Target, a DUF35 domain-containing protein from Congregibacter sp.: MKRIQPQVNGLSSEFFDGCNQGLLKLQSCLNCHAVQFYPRVLCAMCSERDMVWINASGRGNVASFTIVRRALTEGYEAPYVVALIDLEEGPRMMSNIVDCSPEIVVVGAPVKVAFTAWSDTLSLPVFVLDNEK

Starting nanobody: QVQLQESGGGLVQAGGSLRLSCAASGNSYSLQIMGWYRQAPGKEREFVAAITLSGKTSYADSVKGRFTISRDNAKNTVYLQMNSLKPEDTAVYYCASLVPKYWGQGTQVTVSS

Folding the sequences together gives this model.
């Protein structure tokens, strides 16, 4: 059976190369300085082409989440958490929260990126709780 | 935590030059893109120039050809060489890290006619 693989192309390859090195990479616009998660040729805010890659800290907070209680795909194991994460650099991304009981996840919880092997050649980002209690 | 310390501001005659410096400290994630903004009295803060770790630069149209941003990565220092200064360049100049944004205290540049 197979996991669905993300499309890797000339535009997205920098992001996936970063993941394989344990780095969460984002694009920043040198014109308006907005940061965006989804790789694009143009800045989503000002439409200029002057995009550069940066390394994100990997820290953020849970913006929203849901607990999936029935496995919808092979190789996955209910229950698991799908979340929107507000990264400290500004953009929001979707990911999983792992390595905790789903029931302790709350909106606003601090999280930090980790990387999980997705195939023999690809790691993808997930998040873990970054609690100080 | 990011700390940014500007220096080099002052009074200069139109047509003159100044070089601003910004000593930066902080984590590597916060110092990847550094730059300069400026704010004249009664106006919003505006972008002047930015530079990446690799040396890629961007400039506001109003300063292209006259201002040059550079950086010394070993010293974590960013420079703004300002040539052919005009009275319209009078402002408080802020060093900034751009992602996430942090600001220095600002240094006054005054260009007299």
């Amino acid at each position: 059976m197979k996991r669905i693989q993300p499309q890797v192309n000339g535009l997205s390859s920098e992001f996936f190369d970063g993941c394989n090195q344990g780095l969460l990479k984002l694009q920043s616009c040198l014109n308006c300085h907005a940061v965006q998660f989804y790789p694009r040729v143009l800045c989503a805010m000002c439409s200029e082409r002057d995009m550069v890659w940066i390394n994100a800290s990997g820290r953020g907070n849970v913006a929203s989440f849901t607990i999936v209680r029935r496995a919808l795909t092979e190789g996955y194991e209910a229950p698991y958490v799908v979340a929107l994460i507000d990264l400290e650099e500004g953009p929001r991304m979707m990911s999983n929260i792992v390595d905790c009981s789903p029931e302790i996840v709350v909106v606003g919880a601090p999280v930090k990126v980790a990387f999980t092997a997705w195939s023999d050649t690809l790691s993808l980002p997930v998040f873990v709780l970054d609690n100080e209690k | 935590q990011v700390q940014l310390q500007e220096s080099g501001g002052g009074l200069v005659q139109a047509g003159g030059s100044l070089r601003l410096s910004c000593a930066a400290s902080g984590n590597s994630y916060s110092l990847q893109i550094m730059g300069w903004y400026r704010q004249a009295p009664g106006k919003e803060r505006e972008f002047v120039a930015a530079i990446t770790l690799s040396g890629k630069t961007s400039y506001a149209d109003s300063v292209k050809g006259r201002f040059t941003i550079s950086r010394d990565n070993a010293k974590n220092t960013v420079y703004l060489q300002m040539n052919s200064l005009k009275p319209e360049d009078t402002a408080v100049y802020y060093c900034a890290s751009l992602v996430p944004k942090y600001w220095g205290q600002g240094t006054q540049v005054t260009v007299s006619s």

The site combined target strand residues, including His33, Val52 and Ile54, with loop residues such as Leu30 and Asp50. Numbering ran sequentially along each chain, without an antibody scheme. All structures and binding outcomes came from computed models of the complex, and none was measured. Each candidate was built on, and compared with, the best design so far, the incumbent.

The first candidate was I33L/S54D. Binder Ile33, in CDR1, lay against target Leu30 and Ile54, while Ser54, in CDR2, had no stable partner. The pair left predicted binding about level and was not kept. Leu33 retained only Leu30, Asp54 stayed unengaged, and binder Lys56 lost its salt bridge to target Asp50, apparently at little net cost.

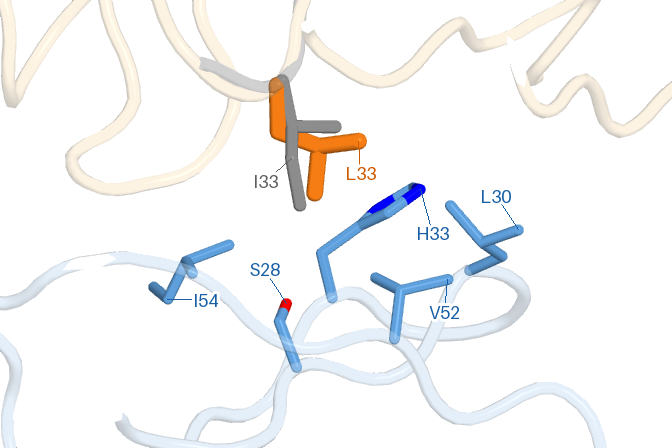
I33L near target Leu30 and Ile54, with the old side chain gray, the new one orange and target residues blue. These views use one predicted model apiece and draw its polar contacts as dashes; a bond that most other predictions lack is treated as absent in the text.

K56R/S58R altered CDR2, where Lys56 touched target Leu30, Val52 and Asp50, and Ser58 met Leu30 and hydrogen-bonded to its backbone. This candidate outperformed the start in silico and became the incumbent. Arg56 kept the lysine's contacts and added a hydrogen bond to the target's Met51 backbone. Arg58 lay along Leu30, hydrogen-bonded to Asn31 and formed salt bridges with Glu48 and Asp50. Long, positive side chains probably suited this acidic patch.

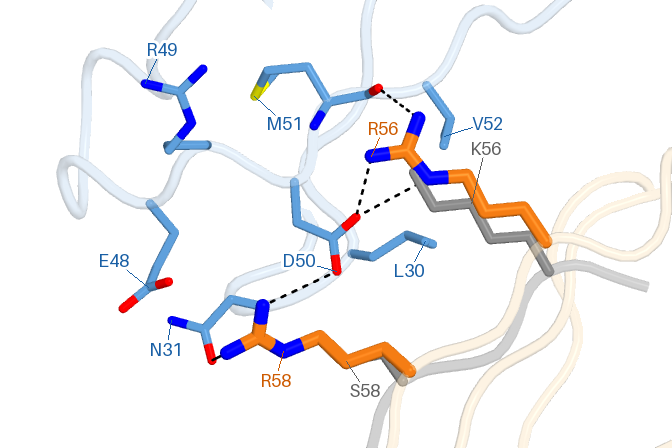
K56R/S58R near target Leu30, Asn31, Glu48, Asp50 and Met51.

In A50F/R56M/V99L, binder Ala50 had grazed target Leu30, Arg56 had paired with Asp50, and CDR3 Val99 had rested on Val35 and Ile54. The candidate came out far behind in the prediction. No reliable pose emerged, leaving lost charge and crowding as possible causes.

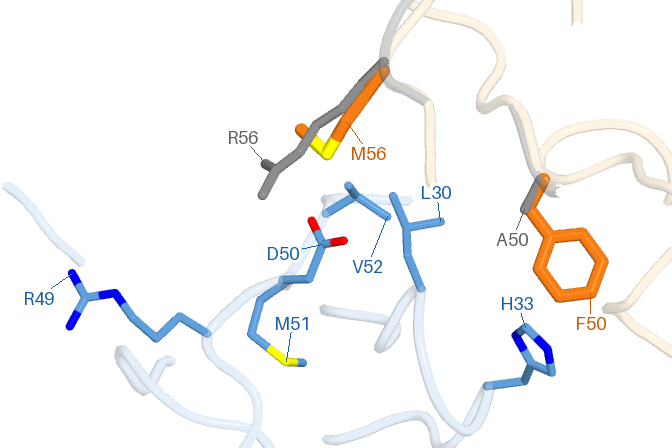
R56M/A50F laid onto the incumbent's pose, near target Leu30 and Asp50.

Q32I/R58W/V99H replaced CDR1 Gln32, which touched target Ile54 and hydrogen-bonded to the Asn55 backbone, along with the salt-bridging Arg58 and the nonpolar Val99. It was predicted to diminish binding sharply. The model could not place it confidently, perhaps partly because tryptophan offered the acidic patch no charge.

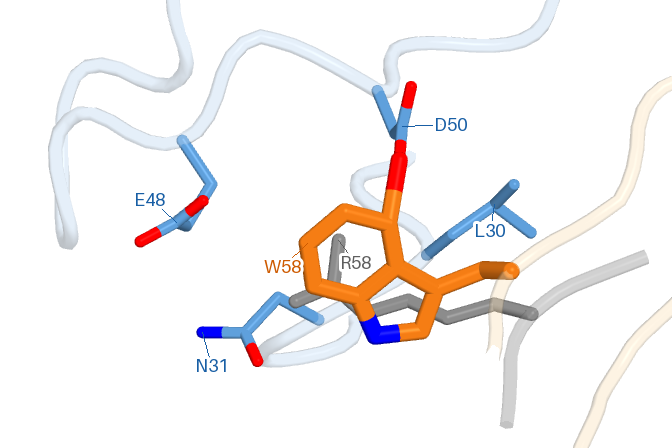
R58W near target Leu30, Asn31, Glu48 and Asp50.

Q32N/R56N shortened the binder residues that bonded to the target backbone at Asn55 and Met51. By the model, it was much less likely to bind. Its pose was uncertain, but asparagine may have lacked the reach for either bond.

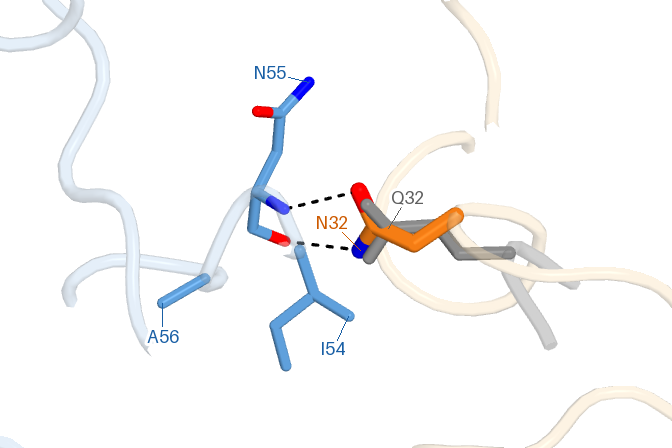
Q32N near target Ile54, Asn55 and Ala56.

R58T/K101R exchanged the arginine facing target Glu48 and Asp50 and a CDR3 lysine that only brushed target His33. The candidate underperformed in silico, with no dependable pose. Losing the salt bridges seemed a likelier cause than the conservative swap at 101.

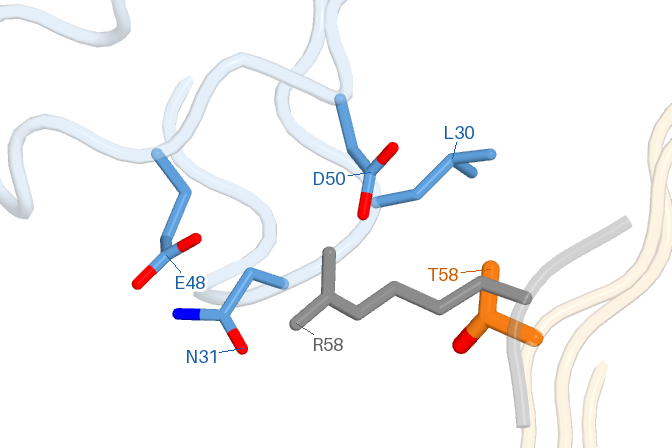
R58T near target Leu30, Asn31, Glu48 and Asp50.

R56M/K101Q neutralized binder Arg56, the partner of target Asp50 and Met51, and Lys101 beside target His33. These swaps were predicted to be harmful. No clear binding mode resulted; methionine could plausibly have kept the arginine's nonpolar contacts, but not its salt bridge.

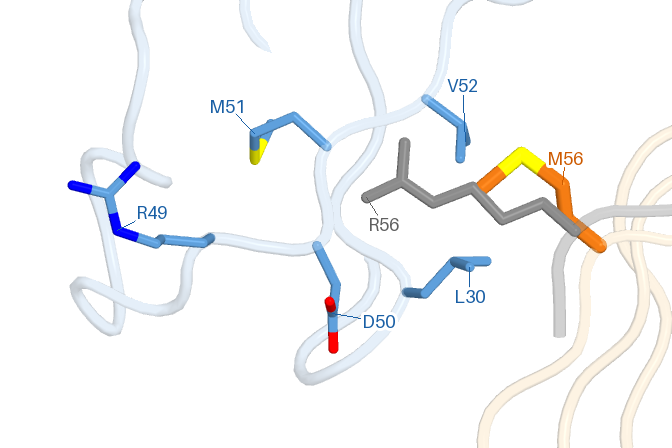
R56M near target Leu30, Asp50, Met51 and Val52.

Q32R/A50L/R58G changed Gln32 at target Asn55, Ala50 near Leu30, and Arg58 at the acidic patch. The prediction put it far behind the incumbent. Without a trustworthy pose, the cost could not be divided, although glycine removed every side-chain interaction at 58.

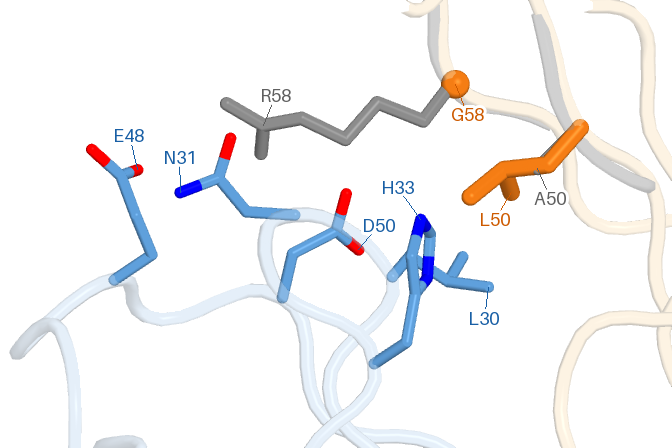
R58G/A50L laid onto the incumbent's pose, near target Leu30, Glu48 and Asp50.

T52N/R56H/V99I involved CDR2 Thr52 and Arg56, both against target Leu30 and Val52, and Val99 against Val35 and Ile54. The model rated it less likely to bind and gave no firm placement. Histidine, shorter and mostly uncharged, may have been a poor partner for target Asp50.

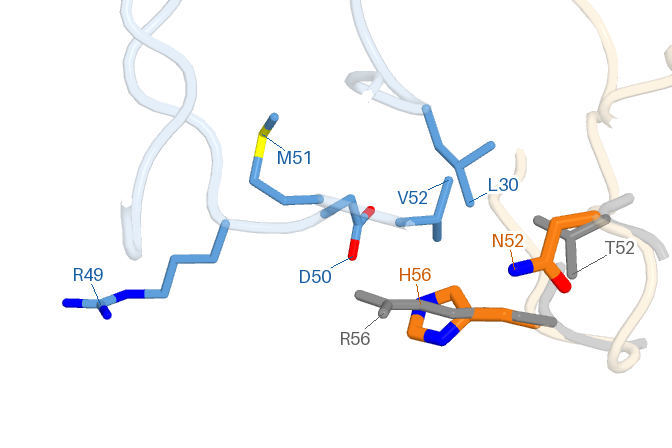
R56H/T52N near target Leu30, Asp50 and Val52.

I33F/R58T put a ring where Ile33 met target Leu30 and Ile54, and again removed the salt bridges of Arg58. It underperformed badly in silico, and its pose was unresolved. The drop exceeded that of R58T/K101R, hinting that Phe33 added a cost.

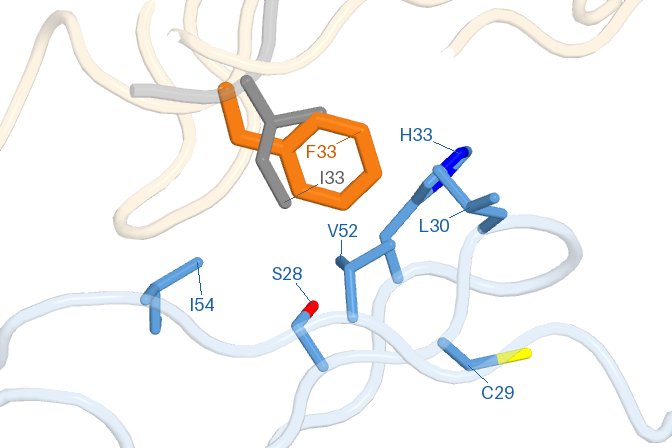
I33F near target Leu30, Val52 and Ile54.

Y29N/V99T replaced CDR1 Tyr29, which covered target Asn55, Ala56 and Ser57, and Val99, which lay on Val35 and Ile54. The pair was predicted to diminish binding. No convincing pose formed, possibly because both swaps gave up nonpolar surface.

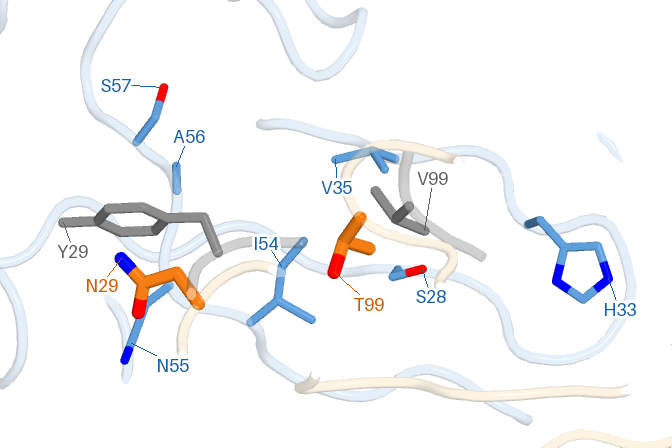
V99T/Y29N near target Val35, Ile54, Asn55, Ala56 and Ser57.

Y29L/R56L/V99T changed those same residues and also Arg56, the partner of target Asp50. It came out far behind in the prediction, again without a settled pose. The missing charge may have compounded the loss of the ring at 29.

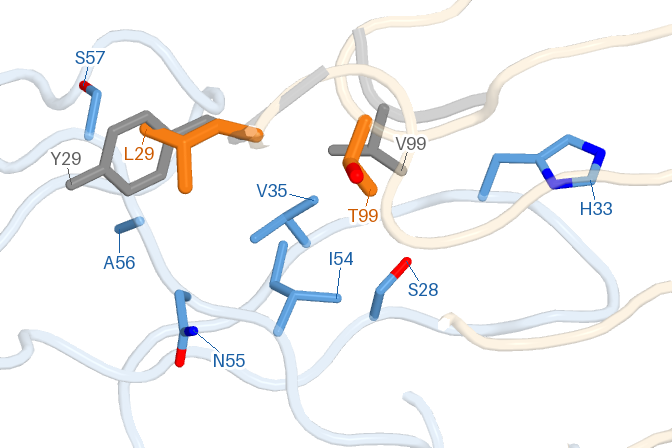
Y29L/V99T near target Val35, Ile54, Asn55, Ala56 and Ser57.

Y29H/I33N/K101R altered Tyr29 over target Asn55 to Ser57, Ile33 at Leu30 and Ile54, and Lys101 near His33. The combination was predicted to be harmless, but without a gain it was not adopted. His29 preserved the tyrosine's contacts and hydrogen-bonded to the target's Ala56 backbone, suggesting that another polar ring could serve there. Asn33 and Arg101 made only glancing contact.

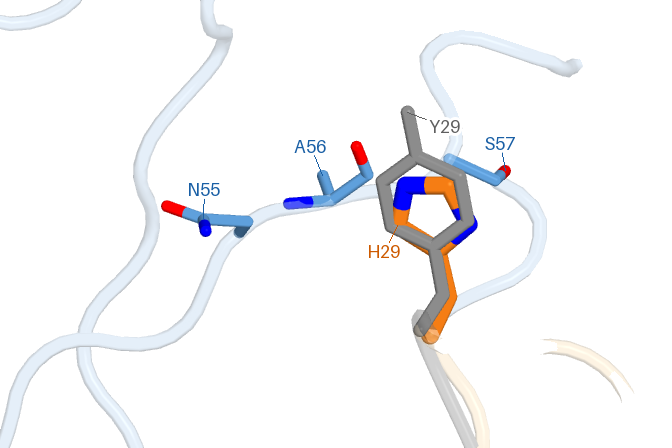
Y29H near target Asn55, Ala56 and Ser57.

I33W/L98V/P100L replaced Ile33, still on target Leu30 and Ile54, CDR3 Leu98, which met target His33, and the unengaged Pro100. It was predicted to boost binding and became the incumbent. The pose shifted: Trp33 lay on target Val52 and hydrogen-bonded to the Trp53 backbone, Val98 reached Leu30, and Leu100 remained free. Binder framework residues Tyr37 and Phe47 turned from target His33 to Leu30, and Tyr29 gained a hydrogen bond to target Glu89. Arg58 gave up its salt bridges and took over the Val52 and Met51 contacts from Arg56. Tryptophan's ring NH, which phenylalanine lacks, may have helped, though no swap was tested alone.

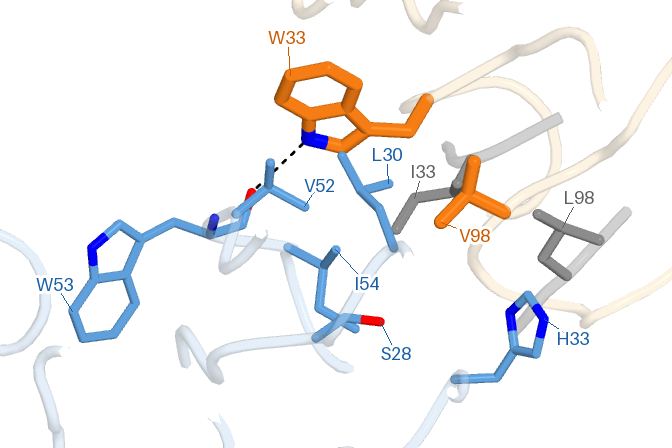
I33W/L98V near target Leu30, His33, Val52 and Trp53.

R58A/V99A trimmed Arg58, now on target Leu30, Val52 and the Met51 backbone, and Val99, on Ile54. By the model, binding became far less likely. No credible pose remained, and alanine was probably too short to maintain these contacts.

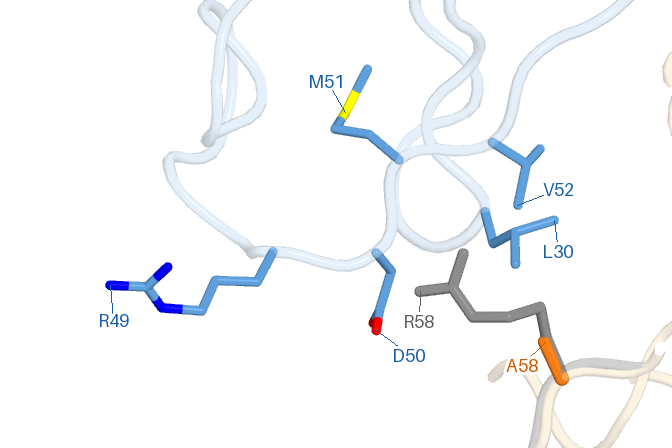
R58A laid onto the incumbent's pose, near target Leu30, Met51 and Val52.

Y29S/W33N/R58K changed the binder residues that hydrogen-bonded to target Glu89, Trp53 and Met51. The set was predicted to be very harmful, and the model found no secure placement. Keeping a positive charge at 58 was evidently not enough once both CDR1 rings were gone.

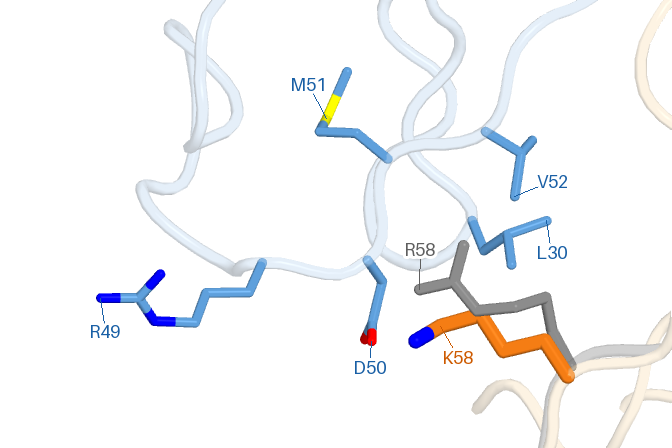
R58K laid onto the incumbent's pose, near target Leu30, Met51 and Val52.

T52E/R56K swapped CDR2 residues that no longer had stable target partners. It came out ahead in the prediction and became the incumbent. Glu52 grazed target Trp53, Lys56 grazed Glu14, and binder Ala50 settled against target Leu30. These small changes did not clearly explain the gain.

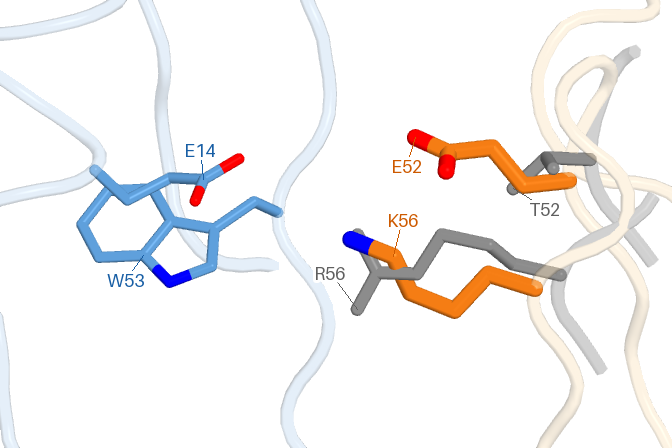
R56K/T52E near target Glu14 and Trp53.

That candidate was the overall best, carrying I33W/T52E/S58R/L98V/P100L, with position 56 back to lysine. It far outperformed the start in silico, although its modelled interface was only moderately confident.

Final nanobody: QVQLQESGGGLVQAGGSLRLSCAASGNSYSLQWMGWYRQAPGKEREFVAAIELSGKTRYADSVKGRFTISRDNAKNTVYLQMNSLKPEDTAVYYCASVVLKYWGQGTQVTVSS

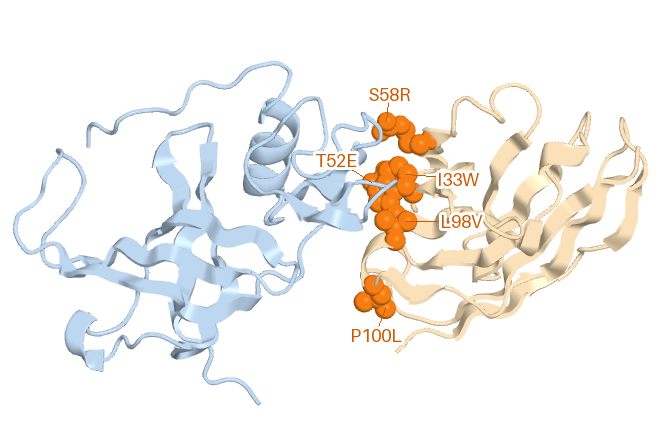
The final complex, with the target pale blue, the binder pale orange and side chains that differ from the start as orange spheres.

Overall, the predictions favored nonpolar cover of target Leu30, Val52 and Ile54, combined with hydrogen bonds to the nearby backbone. Binder Phe47, Ala50 and Val98 surrounded Leu30, and Val99 covered Ile54. Trp33 and Arg58 each paired a broad or long side chain against Val52 with a backbone bond, to Trp53 and Met51 respectively. Position 29 suited a polar ring over target Ala56 and Ser57, and Gln32 supplied the reach to the Asn55 backbone. Binder Tyr37 bonded to the Leu30 backbone and, with Lys101 and Trp103, flanked target His33.

The predictions disfavored candidates that replaced Arg58, Gln32 or Val99, removed the ring at 29, or neutralized position 56 while it faced target Asp50. Those swaps always came with others, so the cost of each remained an inference.